Substitutions in a nanobody against a Parcubacteria PPC domain-containing protein

Target, a PPC domain-containing protein from the Parcubacteria group: MQVIASHGNQFVFNLARGEELFETLLSWCKENNIAGATLTGLGAADELELAYYHLPTQTYERHQINEEVEILSLNGNLGTLKGEKMLHIHGVFGKRDLSTFGGHLFRLRVSGACEIHLTVLPAPLNRSFDEKTGLNLLCRM

Starting nanobody, numbered sequentially like the target: DVQLQASGGGSVQAGGSLRLSCVASQNISYFVALGWYRQVPGSQRERVALIYGDNTVYAGSVEGRFTISRDNAKNSIYLQMNNLKPEDSAVYYCRAQYIDEYWGQGTQVTVSS

Here is the predicted structure of the unmutated complex.
């Protein structure tokens, strides 16, 4: 991953072919002591895992996608859960026929490129487990 | 890459007891939630018991009869099931949740009247 630009609290990254989005971003955020951030992104991927969260059962319905897709939109944040950095990302993707799909993102491998805009926040984003939803929700400290 | 191994299921008569065990391949102190779920064929999986932080939560149908516990030294989660009823018959799954979720393979509990 290259840092293409940095200015104040703004960073632009280019992830290269074969890099995994979560592992690569989390490694950089840990090395740079990033406590909280927001991110957006776009690019291309050839392997991803998406899910729909089924709230009544508090379970993820997971889907493995092993084909070339456009990354039309990534939206997410970096927070902290029990002292560990956590990326929470949803995405919208396009197939070759231009149909679209999306969901909660667990994993993404970059095929062509993936461009990430990250905005560092002055304070951490804390998460805690919420038993009513079964989710790790953002919480006020 | 977390593996959960569930065991302790079996057949018992109504009013009997069983203790389910779930052994994790990693340190369970890092998880934010540890639980037991059950499923009857043709139905959705339902939450039976949960540990999160210092709290426990039970489904209404098992409260007072079932006790969830953990042993961090053994990387293990337990479900003590007392006064079992035929409606408790199901496959029981342990679950560990952190950023991701991990499921055990399930253990069958059969309660005969």
């Amino acid at each position: 991953m290259q840092v293409i630009a940095s200015h104040g609290n703004q960073f632009v990254f280019n992830l290269a072919r074969g890099e995994e989005l979560f592992e690569t971003l989390l490694s950089w955020c840990k090395e740079n002591n990033i406590a909280g951030a927001t991110l957006t992104g776009l690019g291309a991927a050839d392997e991803l895992e998406l899910a729909y969260y089924h709230l009544p059962t508090q379970t993820y319905e997971r889907h493995q996608i092993n084909e070339e897709v456009e990354i039309l939109s990534l939206n997410g944040n970096l927070g902290t859960l029990k002292g560990e950095k956590m990326l929470h990302i949803h995405g919208v993707f396009g197939k070759r026929d231009l149909s679209t799909f999306g969901g909660h993102l667990f994993r993404l491998r970059v095929s062509g490129a993936c461009e990430i805009h990250l905005t560092v926040l002055p304070a951490p984003l804390n998460r805690s487990f919420d038993e009513k939803t079964g989710l790790n929700l953002l919480c006020r400290m | 890459d977390v593996q959960l191994q569930a065991s302790g299921g079996g057949s018992v008569q109504a009013g009997g007891s069983l203790r389910l065990s779930c052994v994790a391949s990693q340190n369970i102190s890092y998880f934010v939630a540890l639980g037991w779920y059950r499923q009857v064929p043709g139905s959705q999986r339902e939450r039976v018991a949960l540990i999160y932080g210092d709290n426990t939560v039970y489904a209404g149908s098992v409260e007072g009869r079932f006790t969830i516990s953990r042993d961090n030294a053994k990387n293990s989660i337990y479900l003590q099931m007392n006064n079992l009823k035929p409606e408790d018959s199901a496959v029981y799954y342990c679950r560990a949740q952190y950023i991701d979720e991990y499921w055990g393979q399930g253990t069958q509990v059969t309660v005969s009247s």

All structures and binding effects here come from computation, not measurement.

Problem: Taking the starting nanobody as the parent, do V57->I and Q97->E sacrifice predicted binding strength?

Solution: Yes, a great deal. In the parent, CDR2's V57 rests against target E131, while CDR3's Q97 touches target F129 and hydrogen-bonds to the backbone of G134. The variant has no reliable pose. Glutamate lacks glutamine's donor group, which may matter, but either substitution could be responsible.

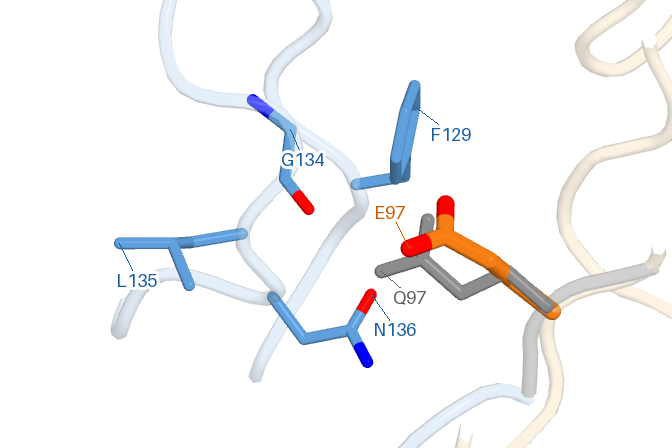
Q97->E overlaid on the parent's pose near target F129 and G134, with old side chains gray, new ones orange and target residues blue. Each close-up shows one of several predicted models, with close polar atoms joined by dashes; some don't hold up in repeat predictions, and the text doesn't count them.

Problem: Does the design with A33->P and L50->P outperform the parent at binding?

Solution: No, it is predicted to underperform. A33 in CDR1 and L50 in CDR2 both lie against target F129, and with the prolines no dependable placement emerges. Proline may distort the backbone supporting this hydrophobic patch.

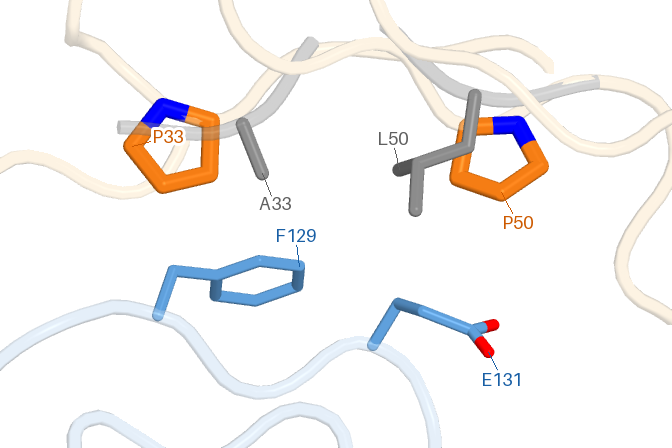
A33->P and L50->P overlaid on the parent's pose near target F129 and E131.

Problem: Tell me whether R95->G affects how the nanobody binds.

Solution: It seems to: predicted binding weakens. R95, at the base of CDR3, hydrogen-bonds to the backbone of target Q58. Glycine removes that side chain and may loosen the loop, and the pose becomes uncertain.

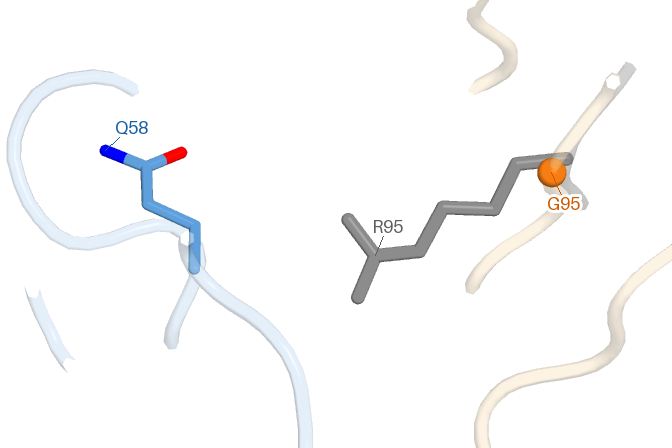
R95->G beside target Q58.

Problem: I need a binder at least as good as the parent. Does the I99->T design clear that bar?

Solution: Yes, and it surpasses it in the prediction. In CDR3, I99 touches target M86; threonine keeps that contact and adds E84, while binder E101 comes to rest against target Y60. A smaller, polar side chain may suit this partly charged surface. This design becomes the parent.

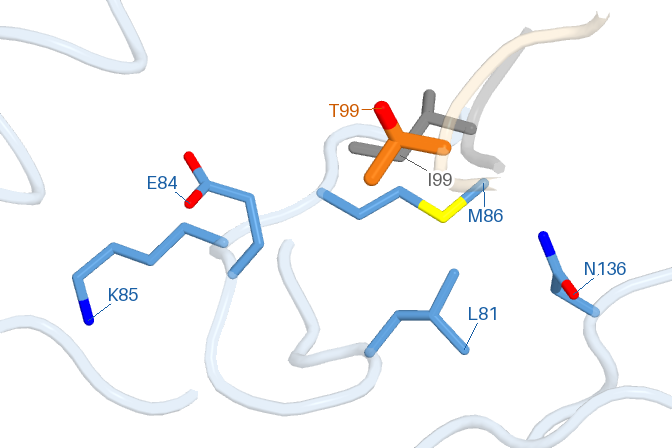
I99->T near target E84 and M86.

Problem: State whether pairing A33->F with D100->F is favourable or unfavourable for binding.

Solution: Strongly unfavourable, as modelled. Binder A33 sits against target F129, where a ring may not fit. CDR3's D100 touches target F106 and forms a salt bridge with R62, which phenylalanine cannot do. No credible pose remains, and the two effects cannot be separated.

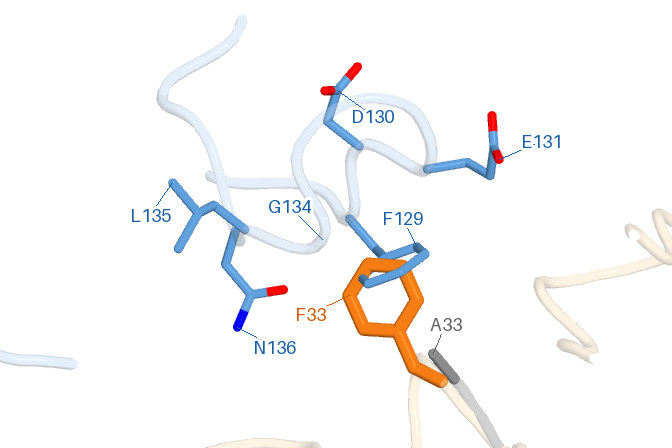
A33->F overlaid on the parent's pose near target F129 and E131.

Problem: Consider V32->W. Does it raise, lower or preserve binding?

Solution: It lowers predicted binding sharply. CDR1's V32 nestles among target L81, K82 and F129. Tryptophan is probably too large for that space, and the variant finds no settled position.

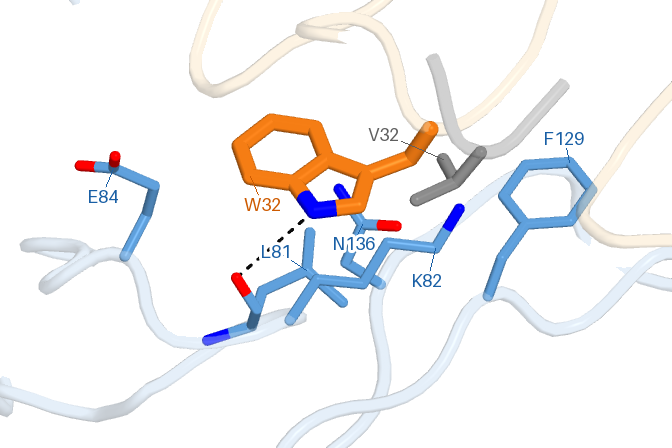
V32->W among target L81, K82 and F129.

Problem: Does L50->H sacrifice binding strength?

Solution: Yes, predicted strength drops. Like leucine, histidine touches target F129, and it also hydrogen-bonds to E131. However, framework residue R47 of the binder loses its hydrogen bond to the E131 backbone. The new bond apparently does not repay that loss and the added polarity beside F129.

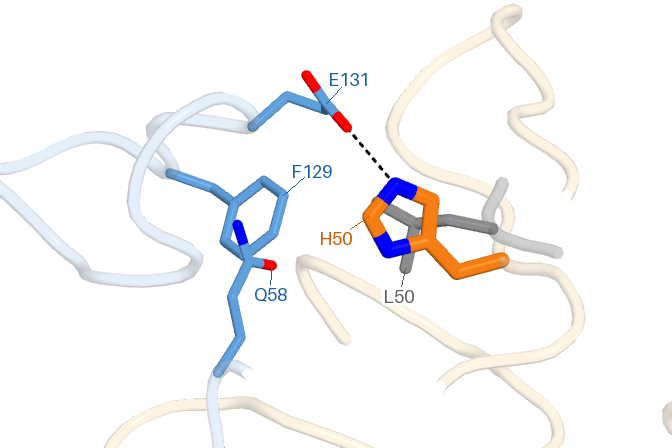
L50->H near target F129 and E131.

Problem: Does the design with T99->Y and D100->R outperform the parent?

Solution: No, its computed binding is far weaker. Tyrosine keeps target M86 but loses E84. Arginine still touches target F106, yet replaces the salt bridge to R62 with adjacent positive charges. Elsewhere, some contacts form and others break. Repulsion is a plausible cause, though tyrosine may contribute.

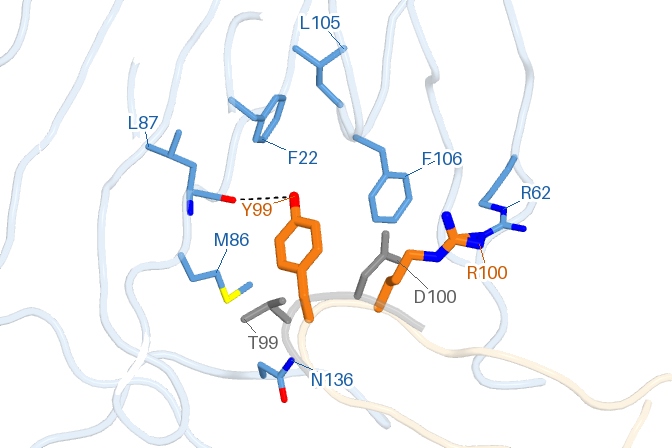
T99->Y and D100->R near target R62, M86 and F106.

Problem: Tell me whether S29->D together with Y98->F affects binding.

Solution: It seems to: predicted binding improves. Position 29 in CDR1 keeps its backbone hydrogen bond to target K82. In CDR3, phenylalanine gives up tyrosine's hydrogen bonds to the target L81 and K82 backbone, but still lies against L81, K82 and E84 and bonds through its own backbone to N136. The hydroxyl thus looks dispensable, although the contacts do not explain the gain or show which substitution supplies it. This design becomes the parent.

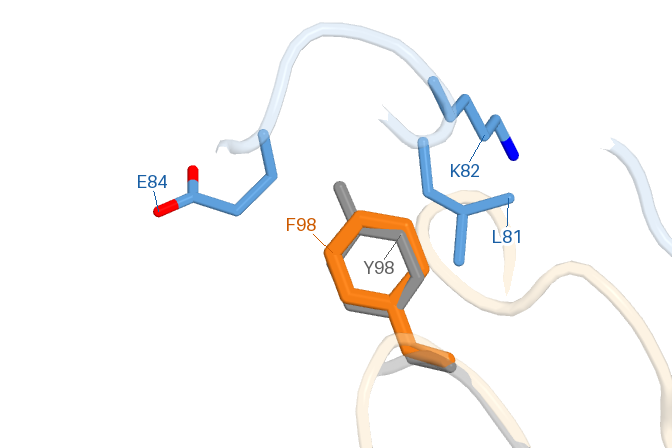
Y98->F near target L81, K82 and E84.

Problem: I need a binder at least as good as the parent. Does Y52->V clear that bar?

Solution: No, it is predicted to fall short. CDR2's Y52 spans target F129 and E131, whereas valine reaches only F129. Binder Q97 regains contact with F129, but this seems not to replace the ring's coverage.

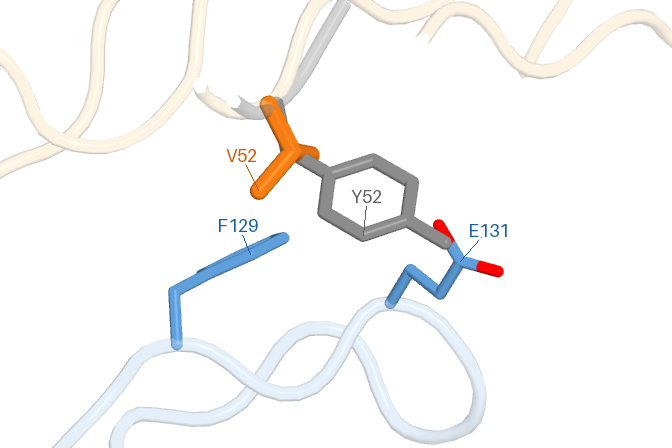
Y52->V near target F129 and E131.

Problem: State whether D100->K is favourable or unfavourable for binding.

Solution: Unfavourable, by prediction. Aspartate's salt bridge to target R62 and contact with F106 vanish, and lysine finds no lasting partner. Binder F31, R95 and W103 also lose their contacts. This lone substitution supports a preference for negative charge facing R62.

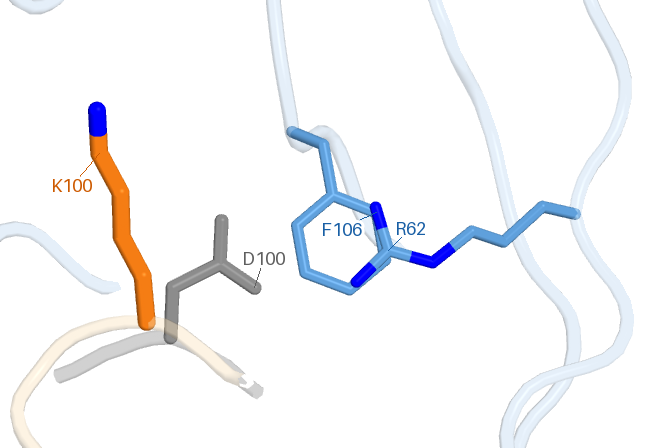
D100->K near target R62 and F106.

Problem: Consider V32->L. Does it raise, lower or preserve binding?

Solution: It greatly lowers modelled binding. Leucine is hydrophobic and only a little larger than valine, yet no trustworthy pose results. As with tryptophan, the space among target L81, K82 and F129 appears too tight, or needs valine's particular shape.

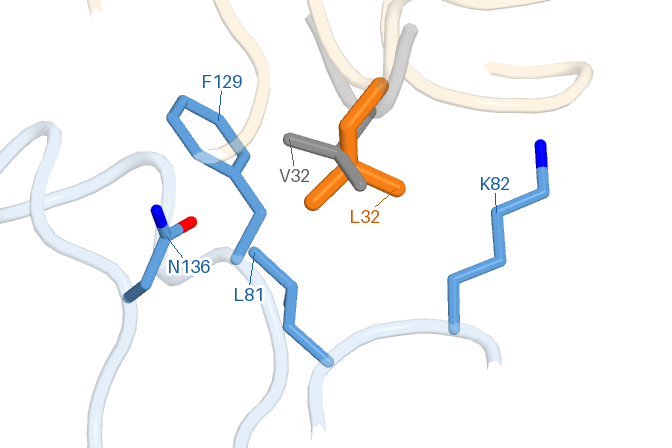
V32->L among target L81, K82 and F129.

Problem: Do F98->S and E101->F sacrifice binding strength?

Solution: No, predicted strength is roughly preserved. Serine keeps the backbone bond to target N136 but loses the ring's contacts with L81, K82 and E84. At CDR3 position 101, phenylalanine forfeits the salt bridge to target R62, keeps Y60 and adds Y53. Binder Y30 now touches target E84, and Q97 engages F129 and N136. Gains may offset losses, and the parent is retained.

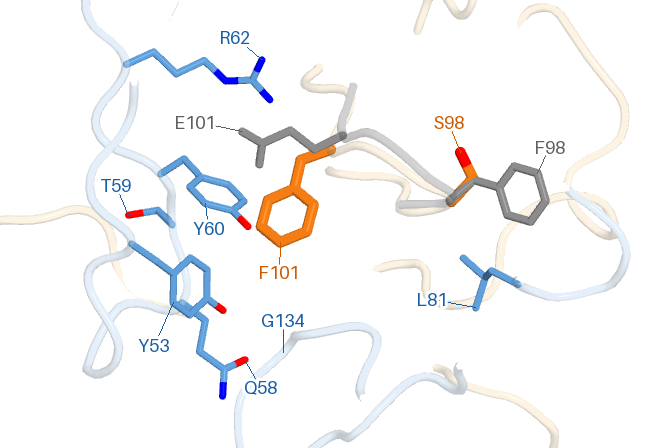
F98->S and E101->F near target Y53, Y60, R62 and L81.

Problem: Does the F98->P design outperform the parent?

Solution: No, it is expected to underperform badly, and its placement is unresolved. Tyrosine, phenylalanine and serine here all make a backbone hydrogen bond to target N136. Proline lacks a backbone NH and constrains the loop, so it probably disrupts that arrangement as well as removing the aromatic ring.

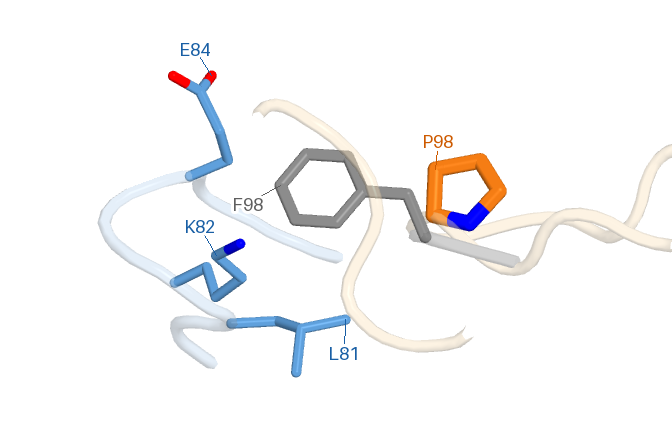
F98->P near target L81, K82 and E84.

Problem: Tell me whether N55->K affects binding.

Solution: It seems to: computed binding improves. Neither asparagine nor lysine at this CDR2 position touches the target consistently, so the contacts offer no explanation. An indirect effect of charge or loop shape is possible. This design becomes the parent.

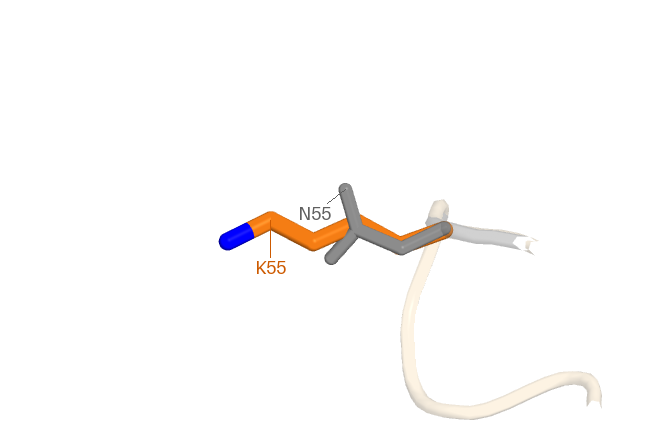
N55->K, with no target residue near enough to draw.

Problem: I need a binder at least as good as the parent. Does the design with Y30->Q and L50->F clear that bar?

Solution: No, its predicted binding falls short. CDR1 position 30 only grazes target K82 either way, and phenylalanine, like leucine, meets F129 and E131. Binder Y37 and Q97 gain contacts, but R47 loses its salt bridge to target E131 and V57 loses touch with that residue. As with histidine, a ring at 50 may disturb its neighbours, though Y30->Q could contribute.

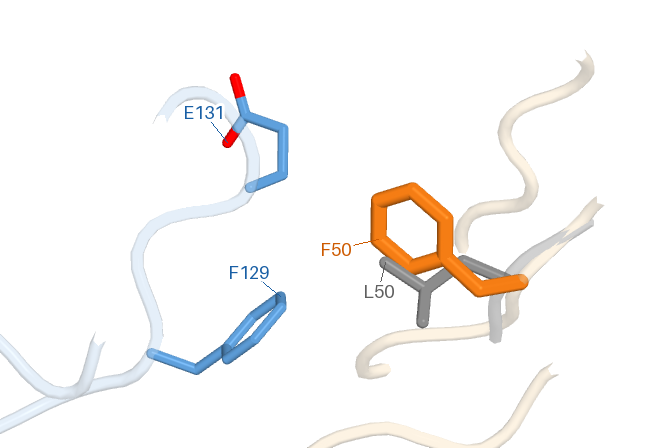
L50->F near target F129 and E131.

The best design overall carries S29->D, N55->K, Y98->F and I99->T. Its predicted binding is far better than the starting nanobody's, with moderate confidence in the interface.

Final sequence: DVQLQASGGGSVQAGGSLRLSCVASQNIDYFVALGWYRQVPGSQRERVALIYGDKTVYAGSVEGRFTISRDNAKNSIYLQMNNLKPEDSAVYYCRAQFTDEYWGQGTQVTVSS

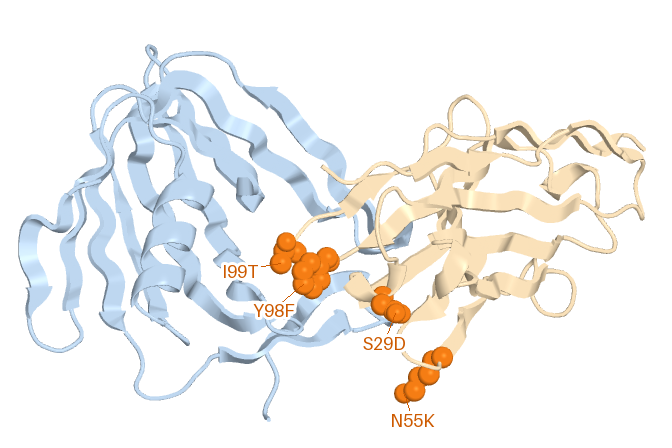
The final complex, with the target pale blue, the binder pale orange and side chains changed from the start as orange spheres.

For this target, the predictions favour a close fit around its F129: compact V32 and A33, aliphatic L50 and aromatic Y52 on the binder. They also favour keeping binder R47 and V57 engaged with target E131.

In CDR3, the favoured arrangement has R95 bonding to the backbone of target Q58, Q97 to that of G134, small polar T99 beside M86, and acidic D100 facing R62. Position 98 appears to need its backbone bond to target N136 more than a hydroxyl, and its ring and E101's charge can be traded away together at little predicted cost. D29 and K55 belong to improved designs for reasons that remain unclear.

The predictions argue against larger side chains at binder position 32, rings at 50, a short side chain at 52, glycine at 95, proline at 98 and positive charge at 100. Changes at 33, 57 and 97 also warrant caution, although they were tested only in pairs.